Side-chain recognition between an antibody Fv and YcgZ

A phenylalanine near the C-terminus of the target, YcgZ from Pantoea, offered its ring to the heavy chain of an antibody Fv. Beside this nonpolar landmark, two adjacent arginines gave the site a positively charged face.

Target sequence: MRQNGLPPSGKTSSLAHYFSQIDHPHQLETLGRIAVEILRENKPVSRRIICLKLIGYLEKATCEEDALHYRELLAMLFSQ

Starting design: VH: QITLKESGPTLVKPTQTLTLTCTFSGFSFSSAGAIVSWIRQPPGKALEWLASIYTFAPPKYNPSLKSRLTVTKDTSKNQVVLTMTNMDPVDTATYYCARDDLLDLAYWGQGTLVTVSS VL: DIQMTQSPSSLSTSVGDRVTITCRASQDVYYDLAWYQQKPGKAPKLLIYDADYLGSGVASRFSGSGSGTDFTFTISSLQPEDVATYFCQQNGKLPSTFGQGTKLEIK

Modelled complex:
Amino acid sequence: MRQNGLPPSGKTSSLAHYFSQIDHPHQLETLGRIAVEILRENKPVSRRIICLKLIGYLEKATCEEDALHYRELLAMLFSQ
Amino acid sequence: QITLKESGPTLVKPTQTLTLTCTFSGFSFSSAGAIVSWIRQPPGKALEWLASIYTFAPPKYNPSLKSRLTVTKDTSKNQVVLTMTNMDPVDTATYYCARDDLLDLAYWGQGTLVTVSS
Amino acid sequence: DIQMTQSPSSLSTSVGDRVTITCRASQDVYYDLAWYQQKPGKAPKLLIYDADYLGSGVASRFSGSGSGTDFTFTISSLQPEDVATYFCQQNGKLPSTFGQGTKLEIK
């Protein structure tokens, strides 16, 4: 079995702490999409990189529902 | 280039309210991810985080000081204002505002020493 | 609140020496730890973030390691301009808290 094909491991263990209360399907879908994007860029899935992605999405949001969604996710990373 | 500068009184009497203003440039609080934090350092002692203010969440305060602290922002003036009530000589410190570069304090003002004495 | 305890509280050593400073958190802070340098009368300067990443424009002689509760800051070869006080900071749980500092001097 090849170990070299695994995605880069980062500091992902700390993320469970910040997202421990996520239970809404849309939130899970958004974080899943973001994680895949980060891994495809060959970057670690970390609190910092997820923040950067959420900020980018928030800047480009065209409706208030999406903006609120991204703000809520981003706020979880600063709530502990 | 990001800069921050603290302004306000340098001498405050016990029981008075301290009001400090952080004026910054090189970023805008209208930006989605802006964070500004207030930190103080008593002479010869450790830094103490006071509060953070965000574009995307309510402000957060140090629980030990929460009843005495208020942070507000004025996006049009690129300013953040810290108010701290019931000042005591133990609150004598250098007060800093800093831009949180996501999770870390990469950009700091020069600081302002506030002395609390009769 | 998470208490951050640094060791040693002060250190005197020679130019070119390897310097090691430790920081212990009273609770798990994962990798959410930063190291700062502060010179007298100046604001702190960020050196290390996320336990082991070098800050922008920071010299490569500075490094960090560790996770959880035990963290190490290293200067591989001490330079005269490195005379300062060094602090750790956890930013994983509110309130964010700082170590008491390590004063570094040159013999």

All structures and changes in binding described here came from computation, not from measurement. Antibody residues carry HC (heavy chain) or LC (light chain) and are numbered sequentially along each chain; unprefixed residues belong to YcgZ. Each variant was made from, and compared with, the best design so far, called the incumbent.

The first variant was HC F56Y + LC L94N. HC F56 had rested against R71, L74, A75 and F78, while LC L94 had touched Q80 and shared a backbone hydrogen bond with it. Predicted binding was far weaker, and the complex could not be modelled reliably. Both substitutions added polarity to packed side chains, so either might have been responsible.

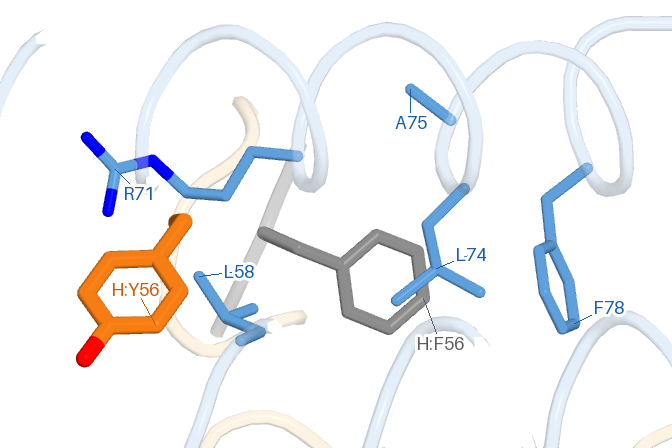
HC F56Y is laid onto the incumbent's pose, with the old side chain gray, the new one orange and target residues L58, R71, L74, A75 and F78 blue. These views use one predicted model apiece and draw its polar contacts as dashes; only those that persist from model to model count as bonds in the text.

HC Y54F + LC N91E altered a tyrosine lying against F78 and an asparagine whose backbone hydrogen-bonded to R47. The pair weakened predicted binding greatly. No dependable structure emerged to separate the effect of the lost hydroxyl from that of the added charge.

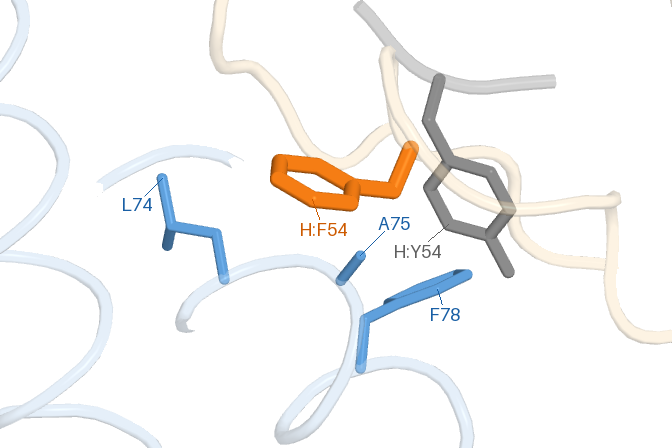
HC Y54F is shown with target residues L74, A75 and F78.

In LC Y31A + LC Y53K + LC L94I, the first tyrosine had packed against K11, the second had grazed it, and the leucine had held Q80. Predicted binding was essentially unchanged, and the incumbent stayed. LC A31 lost the contact and LC K53 put a like charge near K11, while LC I94 preserved both packing and backbone bond to Q80. The contacts around K11 seemed to tolerate some change.

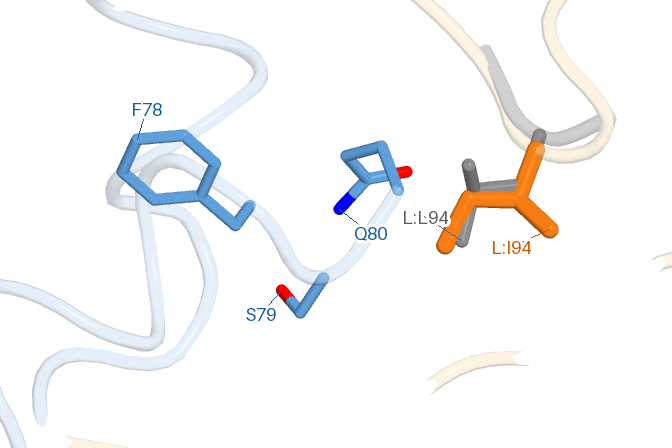
LC L94I appears beside target residues F78, S79 and Q80.

Next came HC D101Y + HC L103Y + LC Y30N. The aspartate's backbone had bonded to R48, the leucine had nestled against R47, R48 and F78, and the tyrosine had covered S14 and H17. Binding was predicted to be much weaker, with no trustworthy placement of the antibody. Crowding by the new rings or lost light-chain packing could have contributed.

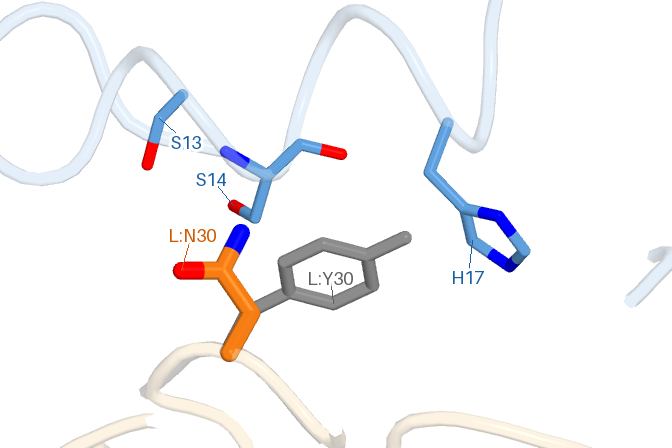
LC Y30N is overlaid on the incumbent's pose near target residues S13, S14 and H17.

HC F56E + LC Y30I replaced the ring lying along the helix from R71 to F78 and the ring over S14 and H17. Far weaker predicted binding followed. The geometry was uncertain, but a carboxylate would probably have suited that largely nonpolar helical patch poorly.

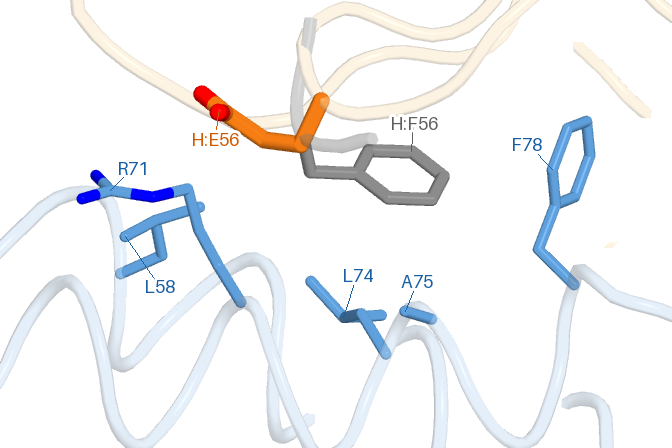
HC F56E is drawn with target residues L58, R71, L74, A75 and F78.

HC A32S + HC F56D + HC L103F changed an alanine touching L58, the same helix-facing ring, and the leucine beside R47, R48 and F78. Predicted binding was weaker. Without a reliable model of the complex, the loss could not be assigned to any one substitution.

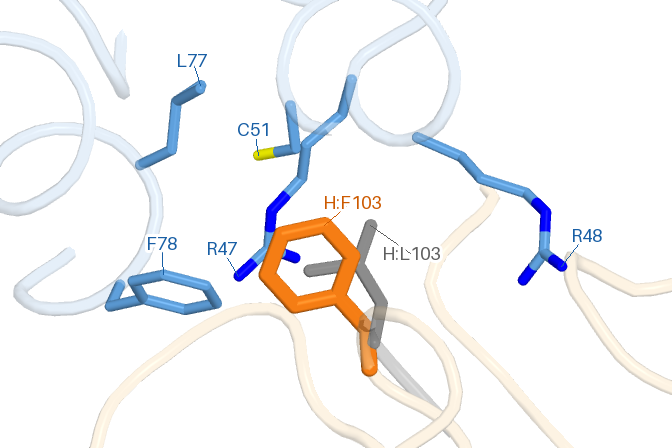
HC L103F is shown among target residues R47, R48, C51, L77 and F78.

HC L103F was then tried alone, again replacing the leucine against R47, R48 and F78. Predicted binding was stronger, and the variant became the incumbent. The phenylalanine kept those neighbours and also reached C51, suggesting that its larger, flat side chain filled the space better. The preceding loss therefore probably arose from one or both companion substitutions.

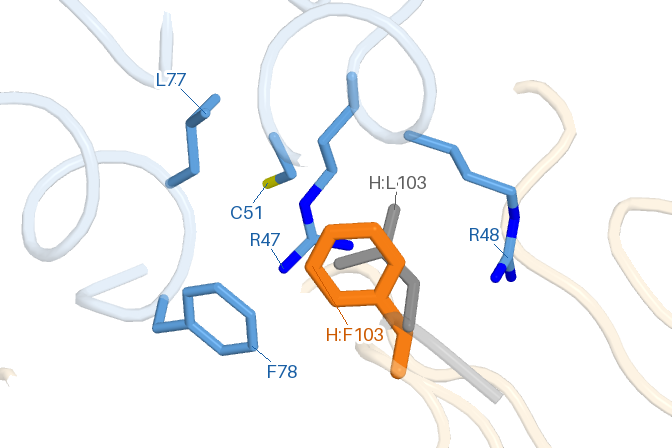
HC L103F appears with target residues R47, R48, C51, L77 and F78.

HC F103D exchanged that ring, which touched R47, R48, C51 and F78, for a short acid. This made predicted binding far weaker. The aspartate formed a salt bridge with R47, but the antibody shifted. LC D32 and LC N91 lost their bonds to R47 and HC F56 left A75, although LC D52 gained a salt bridge with R2. Charge pairing apparently could not replace nonpolar packing here.

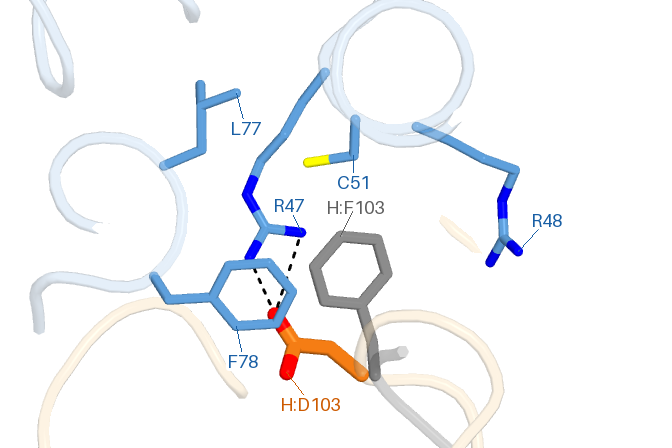
HC F103D is drawn among target residues R47, R48, C51, L77 and F78.

In HC A32M + LC D50Y + LC G92R, the alanine had touched L58 and E59, the aspartate had paired with R48, and the glycine backbone had bonded to Y18. Predicted binding was much weaker. HC M32 kept its neighbours, LC Y50 reached P7 and K11, and LC R92 added hydrogen bonds to S14 and Y18. However, R48 lost that salt bridge and its packing with LC Y49, which may have outweighed the gains.

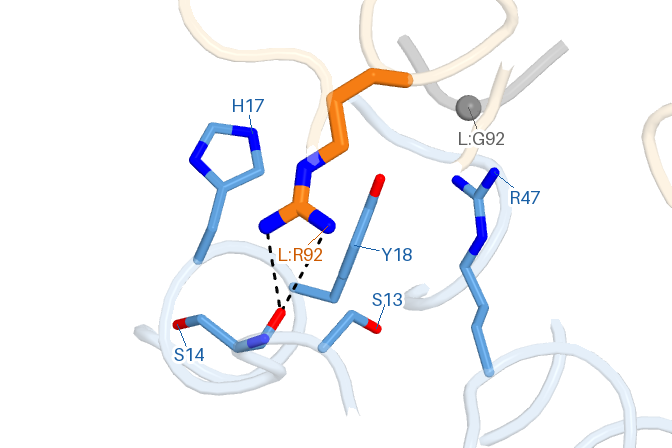
LC G92R is shown with target residues S14, H17, Y18 and R47.

HC K60S + LC D32V replaced a lysine that skimmed S79 and an aspartate that hydrogen-bonded to Y18 and paired with R47. The prediction was for far weaker binding. The serine only brushed F78, the valine made no lasting contact, and the antibody moved, breaking the bond from LC N91 to R47. Leaving Y18 and R47 without their polar partner was the likelier cause.

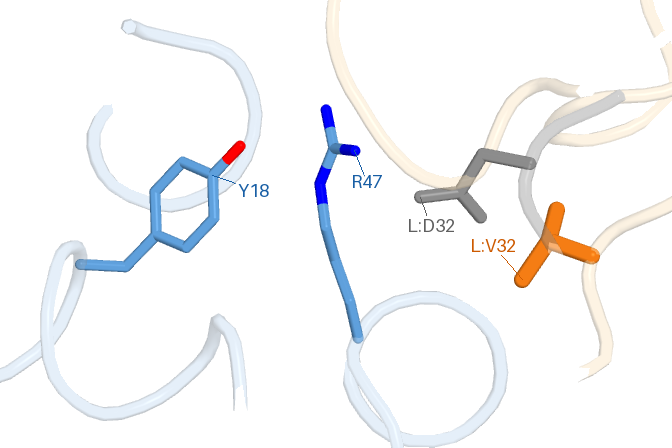
LC D32V appears beside target residues Y18 and R47.

HC F103W + LC L94E changed the ring against R47, R48, C51 and F78 and the leucine holding Q80. Predicted binding became far weaker. Tryptophan missed C51, and glutamate scarcely met Q80, losing the backbone bond. HC I35 also left F78, and HC F56 left R71 and L74. The larger ring may have pushed its neighbours away, though the glutamate could equally have mattered.

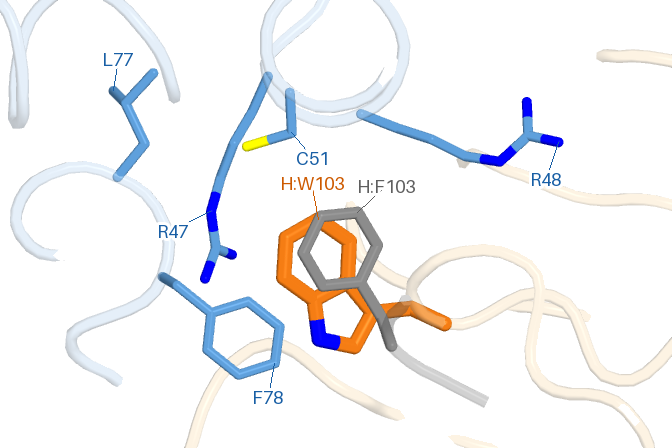
HC F103W is shown among target residues R47, R48, C51, L77 and F78.

HC F56D + HC F103I + LC G92D altered both phenylalanines contacting F78, together with the glycine bonded to Y18. Binding was predicted to be much weaker, and no arrangement could be assigned with confidence. Stripping aromatic surface from around F78 was a plausible cause, but it was not isolated.

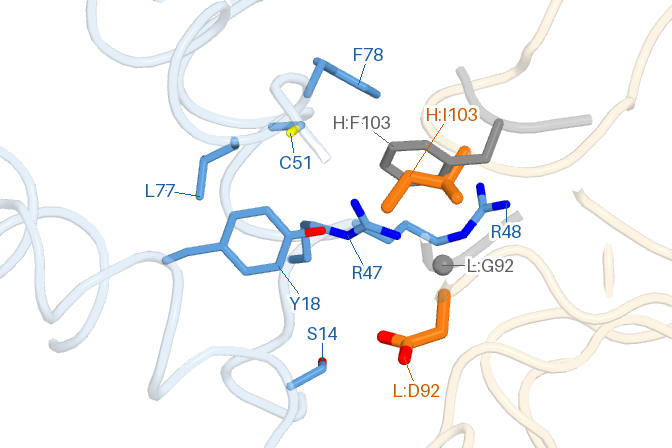
HC F103I + LC G92D is drawn with target residues Y18, R47, R48, C51 and F78.

In HC F29L + HC I35V + LC D32E, the phenylalanine had made no persistent target contact, the isoleucine had touched F78, and the aspartate had linked Y18 and R47. Weaker predicted binding resulted. The glutamate kept the R47 salt bridge but not the Y18 hydrogen bond, while the valine fell short of F78. A single carbon of side-chain length may have mattered at either position.

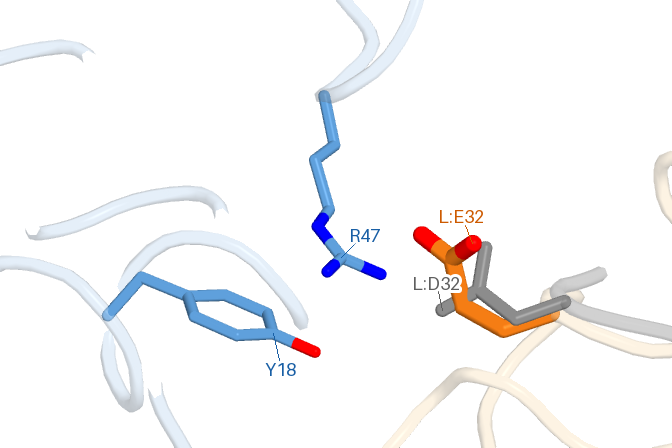
LC D32E appears with target residues Y18 and R47.

LC D32Y + LC Y49R + LC S96Y replaced that same aspartate, a framework tyrosine against R48, and a serine without steady contact. Predicted binding was stronger, making this the incumbent. LC Y32 hydrogen-bonded to S14 and lay against S14, Y18 and R47. LC R49 touched R48 despite their like charges, LC Y96 stayed clear of the target, and R48 traded its salt bridge with LC D50 for one with HC D101. The broad packing of LC Y32 might have repaid its lost charge, but no substitution could be credited alone.

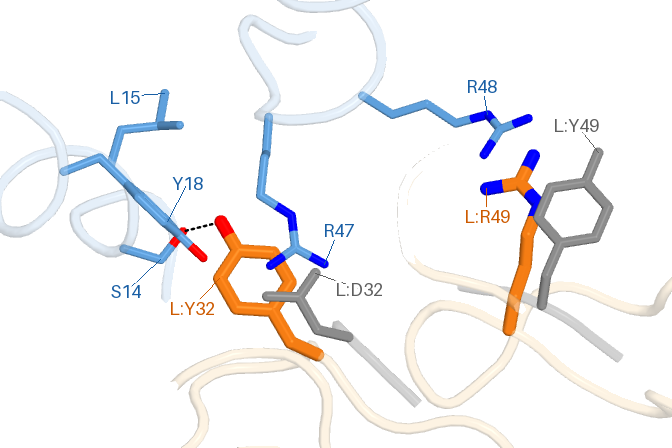
LC D32Y + LC Y49R is shown with target residues S14, L15, Y18, R47 and R48.

HC T55S + HC D100A changed a threonine that grazed R71 and an aspartate with no lasting target contact. The pair strengthened predicted binding and was carried forward. Neither new residue engaged YcgZ, so direct contacts did not explain the gain. Elsewhere, HC L102 reached F78, HC F103 regained packing on R48, and R48 returned from HC D101 to LC D50, perhaps because the heavy-chain loop had settled differently.

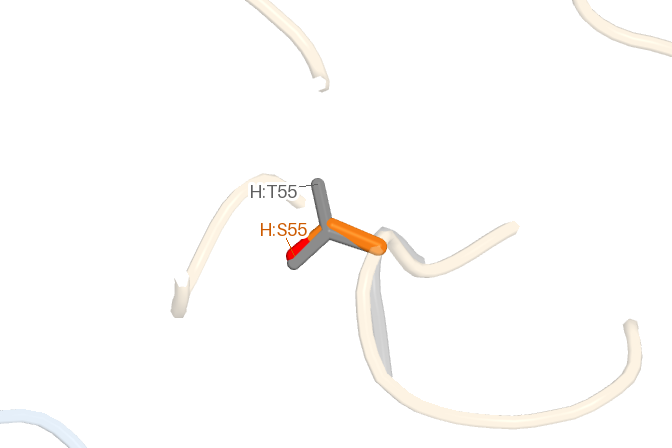
HC T55S is shown with no target residue near enough to be drawn.

HC F56S + LC D50Q + LC L94V replaced the helix-facing ring, an acid paired with R48, and the leucine against S79 and Q80. Predicted binding was far weaker, and the modelled complex was unreliable. Losing packing and a charge pair together was a reasonable explanation.

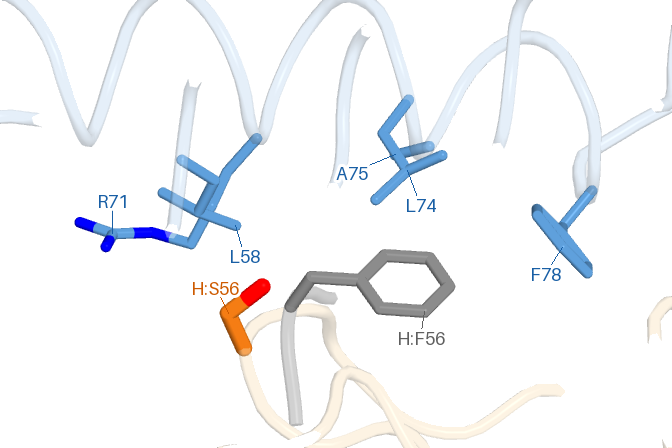
HC F56S is laid onto the incumbent's pose beside target residues L58, R71, L74, A75 and F78.

The best design overall carried HC T55S + HC D100A + HC L103F + LC D32Y + LC Y49R + LC S96Y. Its predicted binding was far stronger than that of the starting design, and its interface was modelled with confidence.

Final design: VH: QITLKESGPTLVKPTQTLTLTCTFSGFSFSSAGAIVSWIRQPPGKALEWLASIYSFAPPKYNPSLKSRLTVTKDTSKNQVVLTMTNMDPVDTATYYCARADLFDLAYWGQGTLVTVSS VL: DIQMTQSPSSLSTSVGDRVTITCRASQDVYYYLAWYQQKPGKAPKLLIRDADYLGSGVASRFSGSGSGTDFTFTISSLQPEDVATYFCQQNGKLPYTFGQGTKLEIK

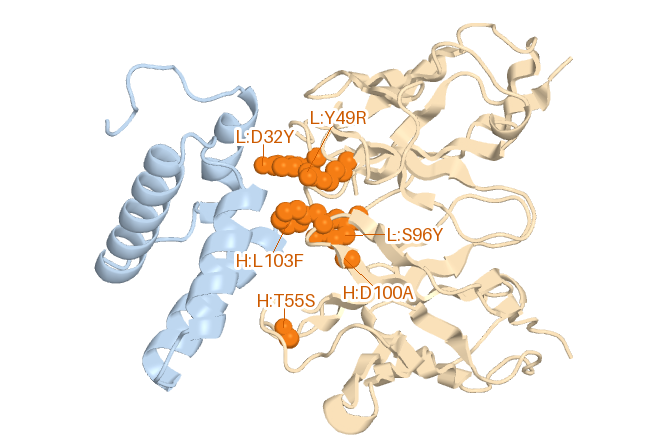
The final complex shows YcgZ in pale blue and the antibody in pale orange, with side chains that differ from the start as orange spheres.

The predictions favored a nonpolar surround for F78, built from HC I35, HC Y54, HC L102 and phenylalanines at HC 56 and HC 103. The evidence was cleanest at HC 103, where phenylalanine outranked both leucine and aspartate in single substitutions. Every variant lacking HC F56 had weaker predicted binding, although each carried other changes.

On the polar face, the favored design offered acids to R48 at HC 104 and LC 50, a tyrosine at LC 32 spanning S14, Y18 and R47, and a leucine at LC 94 against Q80, where isoleucine also seemed acceptable. Mostly from combined substitutions, the predictions argued against small or acidic residues in place of the two phenylalanines, polar residues at LC 94, and giving up the acid at LC 50. Even beside the arginines, a new salt bridge was a poor predicted exchange for a well-fitted ring.